# Substitutions in a minibinder against LOB domain-containing protein 23

The target was LOB domain-containing protein 23 from Arabidopsis thaliana.

Target sequence: MNPKRCAACKYLRRRCPKDCVFSPYFPPNDPQKFACVHRIYGAGNVSKMLQQLPDQTRAEAVESLCFEAKCRVDDPVYGCVGIIHLLKTQIQKTQNELAKTQAEIAVAQTKLSQTHISDFM

Starting binder sequence: MSAEEAVLKLIEKNWFMYQKKAEEAAKRGELSAEFFEREIEKALKRLDEAVKKGDEIEVAFASRRLLRLLTGYLAYLREESKR

Predicted structure:
């Protein structure tokens, strides 16, 4: 038995067993982490998913679910889709800036070559 | 909080880790635009399939993978623009 209930068991108002599926990932010092995940997905669904995963992948799975849940709580309309769209837009802008810089370098190199060619003519 | 503000905070929060990982992979020759574009397309397909199935847990996995890839690719492109 865990001497201090994890955030999940505290929220669910139950004992925290030594083999609690939530305990390694939902420490008692961050109650909002579990609250978000429970609100969006439900504790039962999260428990089933974690039990089906290899132990070494569970931490990343929890972080993925927590992140998605937080996005939906903070922005119920867009969630993570808005962030994905903004990142795609920023990538396009950066690709355009890179192409512009590469073109400027090519022009400068051409002018240097033209200066050398002009001297021969 | 706006979506743009949320993106900036996500980038700031994770920038150091992505920057270090990108630098290490670049030294090994593993990072390229082709690598990022390939992995992003895979993550987009995974997300699309998850949304069509109504698989909310798979949506969470694909979305987080995609966000990490997009953040990393943005960092990669910004470093390439300095060369």
């Amino acid at each position: 038995m865990n001497p201090k209930r994890c955030a999940a068991c505290k929220y669910l108002r139950r004992r925290c067993p030594k083999d609690c599926v939530f305990s390694p990932y939902f420490p008692p010092n961050d109650p909002q982490k579990f609250a978000c995940v429970h609100r969006i997905y439900g504790a039962g669904n999260v428990s089933k998913m974690l039990q089906q995963l290899p132990d070494q992948t569970r931490a990343e799975a929890v972080e993925s679910l927590c992140f998605e849940a937080k996005c939906r709580v903070d922005d119920p309309v867009y969630g993570c889709v808005g962030i994905i769209h903004l990142l795609k837009t920023q990538i396009q802008k950066t690709q355009n800036e890179l192409a512009k810089t590469q073109a400027e370098i090519a022009v400068a190199q051409t002018k240097l070559s033209q200066t050398h060619i002009s001297d021969f003519m | 909080m706006s979506a743009e503000e949320a993106v900036l905070k996500l980038i700031e929060k994770n920038w150091f880790m992505y920057q270090k990982k990108a630098e290490e992979a670049a030294k090994r020759g593993e990072l390229s635009a082709e690598f990022f574009e390939r992995e992003i397309e895979k993550a987009l397909k995974r997300l699309d399939e998850a949304v069509k199935k109504g698989d909310e847990i798979e949506v969470a996995f694909a979305s987080r993978r995609l966000l990490r890839l997009l953040t990393g690719y943005l960092a990669y492109l910004r470093e390439e623009s300095k060369r």

All structures were computed, and the effects on binding are predictions that have not been tested experimentally.

## Design 1: R78S

R78S scored about level with the starting binder, which remained the running best. Neither could be placed reliably on the target, so the role of this position in binder helix 3 was unclear.

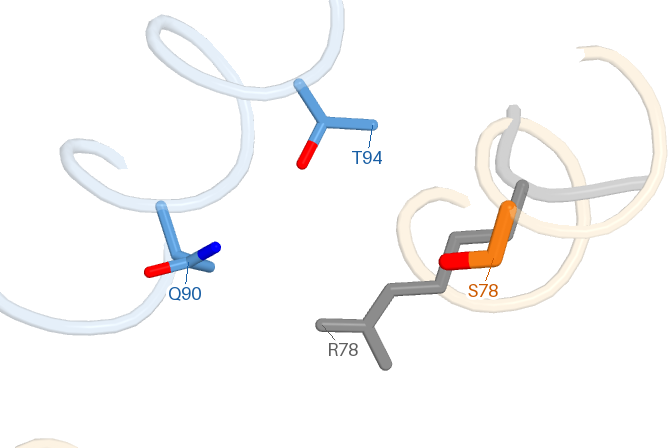
R78S with target Q90 and T94, showing the old side chain in gray, the new one in orange and target residues in blue. Here and below, any dashes link polar atoms that lie close in one sampled model; the text counts only contacts that most of the models share.

## Design 2: F61I/S63A

F61I/S63A was predicted to improve binding and became the running best. The binder now had a credible placement, with I61 of helix 3 resting against target A61 and S64, while binder A63 made no consistent contact. Isoleucine may have fitted those small residues better than a bulky ring, but neither substitution was tried alone.

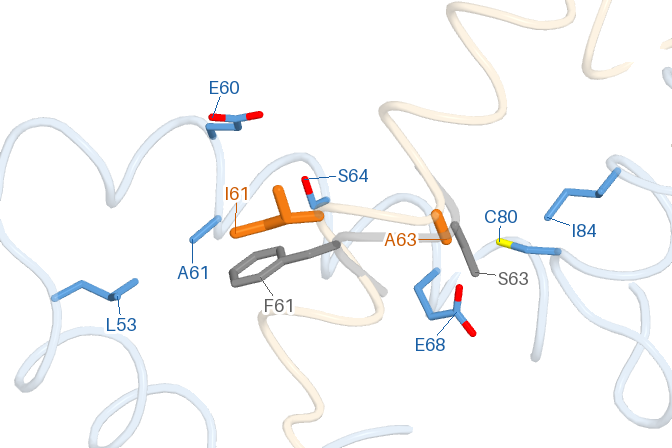
F61I/S63A with target residues including A61, S64, E68 and C80.

## Design 3: V7L/R65N/E80W

V7L/R65N/E80W left predicted binding essentially unchanged and was not kept. In the running best, binder V7 lay against target I83 and L86, binder R65 formed a salt bridge with target E60, and binder E80 touched target L98. The new complex was too uncertain to show what became of these contacts.

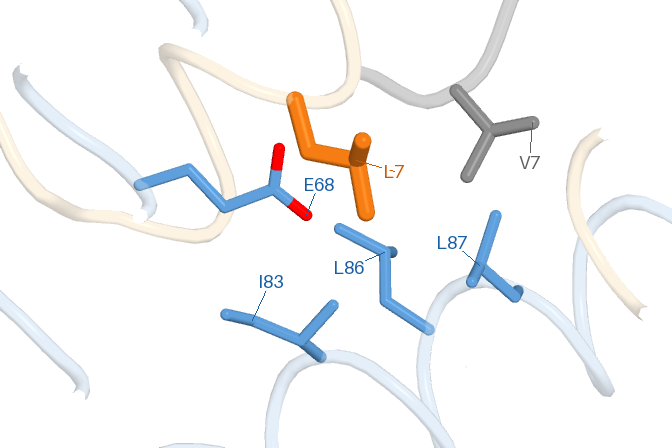
V7L with target E68, I83, L86 and L87, the previous binder superimposed on the new pose.

## Design 4: I57L/A63H

I57L/A63H scored below the running best and was dropped. Binder I57 had nestled against the nonpolar target residues L53, A61 and L65, whereas binder A63 had no regular partner. With no dependable model of the new complex, the loss could not be assigned to either substitution.

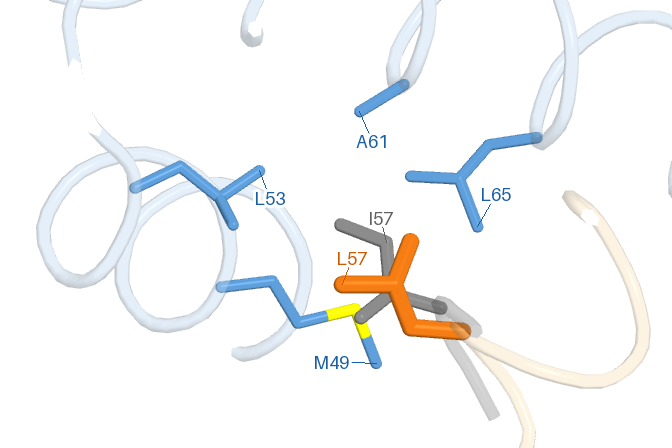
I57L with target M49, L53, A61 and L65.

## Design 5: Y18G/A63H/L70Y

With Y18G/A63H/L70Y, the design scored above the running best and replaced it. Unlike alanine, binder H63 hydrogen-bonded to target E68 and pressed against target C80 and I84. Binder Y70 covered the same target residues as leucine had: I84, L87, K88 and I91. Position 18, in binder helix 1, had no lasting contact before or after.

Nearby, binder A60 gained contact with target E68, and binder I61 lost target A61. Filling the space at position 63 plausibly helped, although the gain belonged to the three substitutions together.

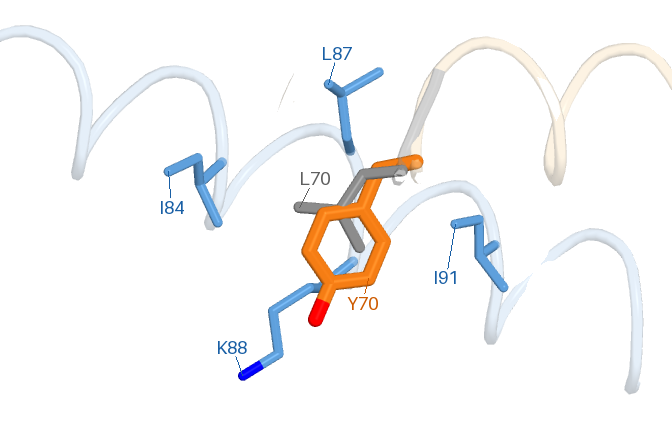
L70Y with target I84, L87, K88 and I91.

## Design 6: E4K/H63M

E4K/H63M made little difference to predicted binding and was set aside. Binder E4 had grazed target Q90 and K93, while K4 leaned on target L86. Binder M63 gave up the hydrogen bond to target E68 but lay against target C80, V81 and I84. This suggested that packing could substitute for that bond, though K4 or shifts elsewhere may have compensated.

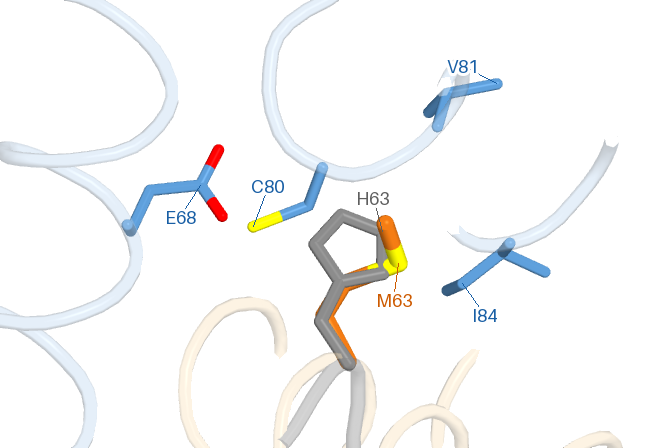
H63M with target E68, C80, V81 and I84.

## Design 7: I61L

I61L roughly tied with the running best, so isoleucine stayed. Binder I61 had only brushed target E60 and S64, and leucine met E60 more fully. Binder R64 gained a salt bridge to target E60, but binder L77 lost target I91 and T94, so the changes may have offset each other.

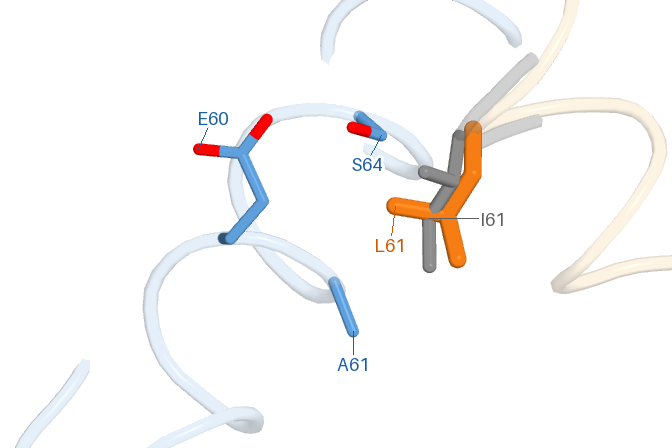
I61L with target E60, A61 and S64.

## Design 8: E12S/Y73L

E12S/Y73L was predicted to impair binding severely and was discarded. Binder Y73 had contacted target I91 and hydrogen-bonded to target Q95, while E12, in binder helix 1, had no persistent target partner. The variant had no trustworthy placement, and this design alone could not separate the two effects.

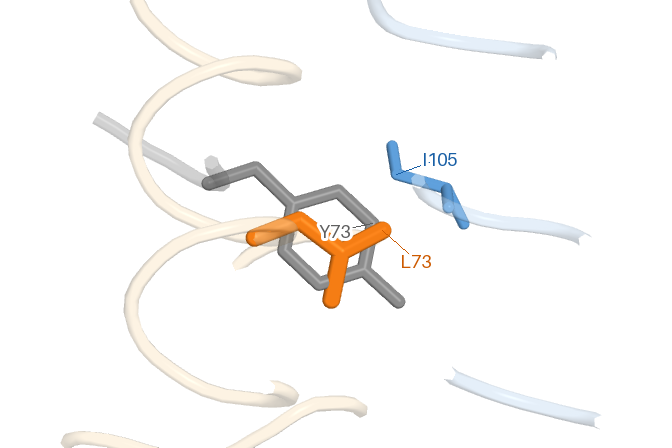
Y73L with target I105, the previous binder overlaid on the new pose.

## Design 9: H63S/R65E/Y70L

H63S/R65E/Y70L fell far below the running best, and its binding mode was unresolved. Serine was probably too short to replace binder H63 against target E68, C80 and I84. Binder R65 had lain just within reach of target E60, which could repel a glutamate, and Y70L removed the ring from the patch around target L87. Any of these might have contributed.

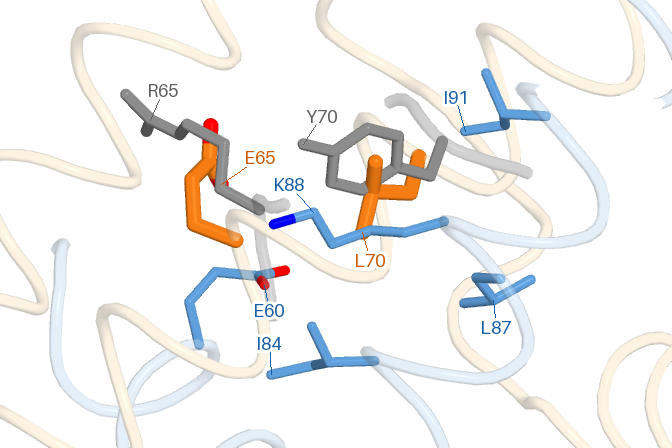
Y70L and R65E with target E60, I84, L87, K88 and I91.

## Design 10: L77Q

L77Q alone was predicted to impair binding greatly, so leucine was retained. Late in binder helix 3, L77 had sat against target I91, T94 and Q95. The variant could not be positioned with confidence, but a polar amide likely suited this surface less than a hydrophobic side chain, since burying it costs hydrogen bonds to water.

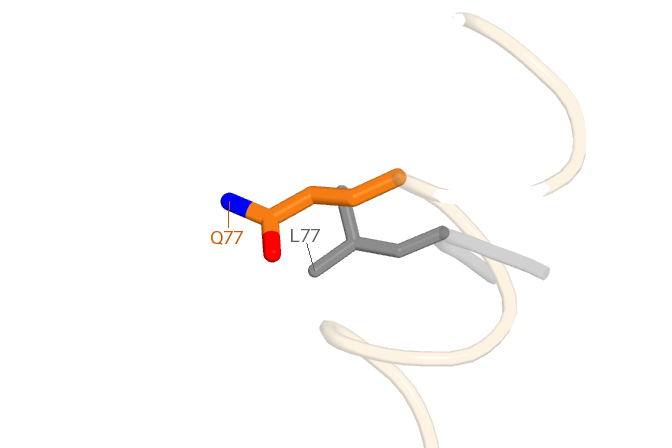
L77Q, with the previous binder superimposed on the new pose and no target residue near enough to draw.

## Design 11: E4A/E56T/H63S

E4A/E56T/H63S scored below the running best and was not carried forward. Binder E4 had only skimmed the target, as had binder E56 near target Y41 and M49. Losing the hydrogen bond and packing of binder H63 was therefore a plausible cause, though the uncertain new complex could not confirm it.

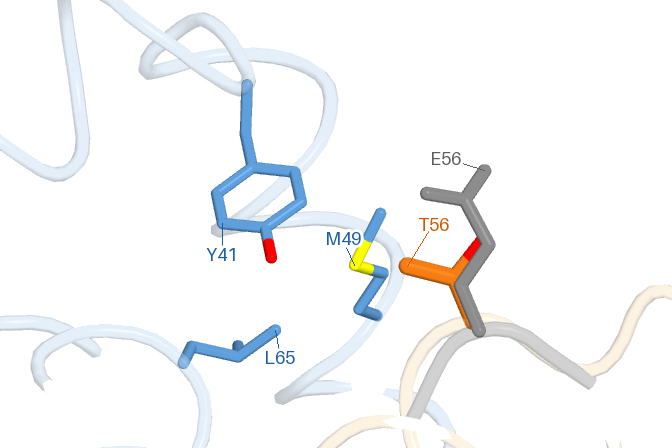
E56T with target Y41, M49 and L65.

## Design 12: I11L/I61M/H63A

Combining I11L/I61M/H63A put the design far below the running best and left it without a reliable placement. Binder I11 had made no stable contact and binder I61 only glancing ones. Suspicion again fell on shortening H63, since alanine had not engaged target E68, C80 or I84 earlier, but the effect was not isolated.

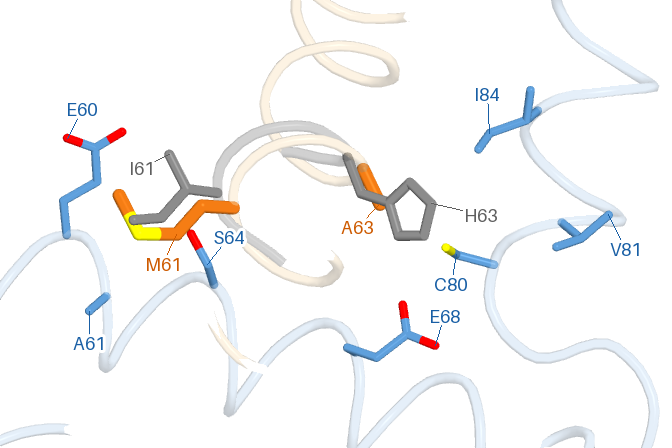
H63A and I61M with target residues including E60, S64, E68, C80 and I84.

## Design 13: Y73L

By itself, Y73L scored on a par with the running best and was not adopted. Leucine kept the contact with target I91 but lost the hydrogen bond to target Q95, which thus appeared dispensable. The large drop in design 8 therefore pointed to E12S or to the combination, for reasons the contacts did not reveal.

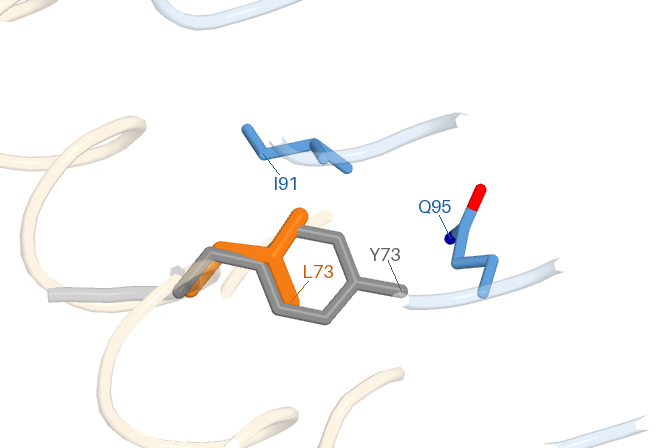
Y73L with target I91 and Q95.

## Design 14: Y70N

Predicted binding was sharply impaired by Y70N, and tyrosine stayed. Binder Y70 had spanned target I84, L87, K88 and I91, as leucine once did. The new placement was doubtful, but small, polar asparagine probably could not cover this largely hydrophobic patch.

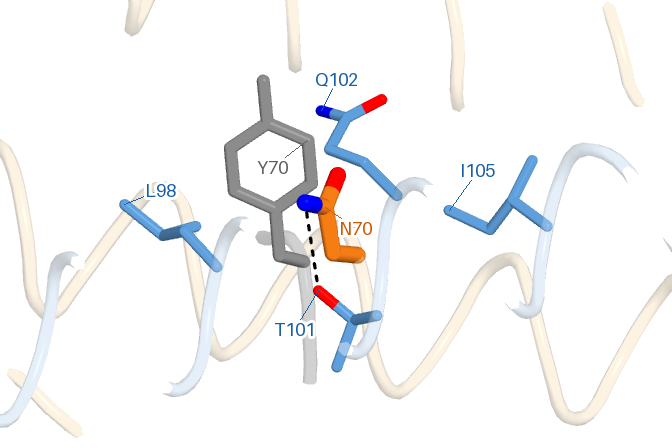
Y70N with target L98, T101, Q102 and I105, the previous binder overlaid on the new pose.

## Design 15: G18A/I57L

G18A/I57L was predicted to impair binding and was rejected. Binder position 18 still had no regular target partner, while L57 exchanged isoleucine's contact with target M49 for target L53, A61 and L65. Binder L77 lost target I91, but that had also happened in neutral designs, so the contacts offered no clear explanation.

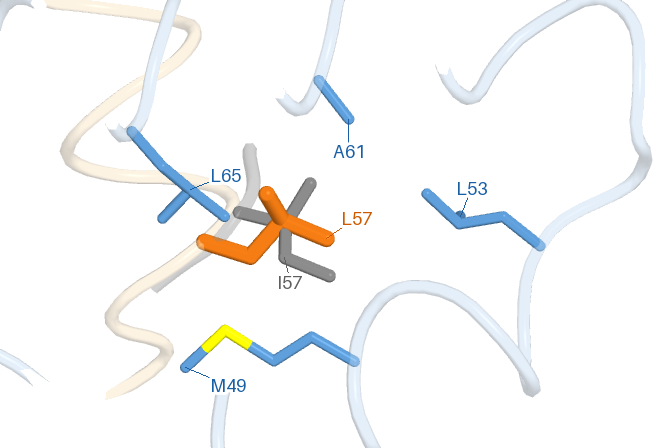
I57L with target M49, L53, A61 and L65.

## Design 16: E37N/I57V

E37N/I57V scored much like the running best, which was retained. In binder helix 2, E37N removed a faint contact with target Q95. Binder V57 kept target M49 and added target A61 and L65. Valine branches close to the backbone, as isoleucine does, which may explain why it was tolerated while both designs containing I57L declined.

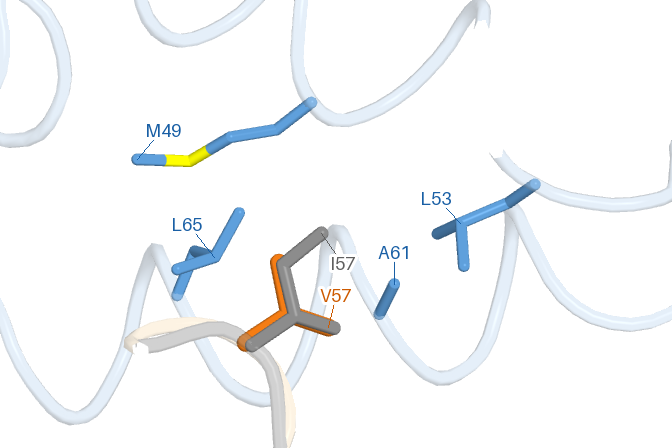
I57V with target M49, L53, A61 and L65.

## Design 17: L44E

L44E was predicted to improve binding greatly and became the running best. In binder helix 2, L44 had made no sustained target contact, whereas glutamate came just within reach of target K88. Attraction between opposite charges, or removal of a possibly exposed hydrophobic side chain, may have helped. So slight a contact did not account for the size of the gain.

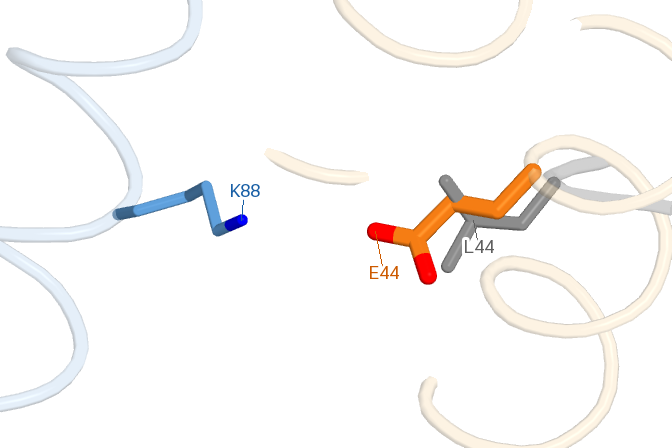
L44E with target K88.

## The resulting binder

Design 17 was the best overall and scored far above the start. It carried Y18G/L44E/F61I/S63H/L70Y, and its interface was modeled with moderate confidence.

Final binder sequence: MSAEEAVLKLIEKNWFMGQKKAEEAAKRGELSAEFFEREIEKAEKRLDEAVKKGDEIEVAIAHRRLLRLYTGYLAYLREESKR

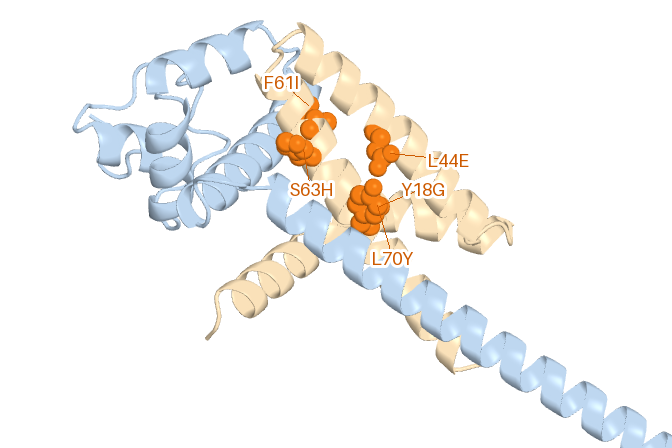
The whole final complex, with the target in pale blue, the binder in pale orange and side chains that differ from the start as orange spheres.

## What the predictions favored

Binder helix 3 carried most of the modeled interface. The predictions favored large hydrophobic side chains along target I84 to Q95, particularly binder Y70 and L77, with L67 and L74 also in contact. Binder position 73 accepted tyrosine or leucine. From binder helix 1, V7 and I11 added nonpolar contacts around target I83.

At binder position 63, the favored side chains were long enough to reach target C80 and I84, namely histidine or, alongside E4K, methionine. Binder position 57 appeared to suit isoleucine or valine near target M49, and position 61 isoleucine or leucine. Among charged residues, binder E44 near target K88 had the strongest support, and binder R65 paired with target E60 in the final model.

The predictions argued most directly against the polar substitutions Y70N and L77Q. With less certainty, because they appeared only in combinations, they also disfavored I57L, E12S, R65E and shrinking binder position 63 to serine or alanine.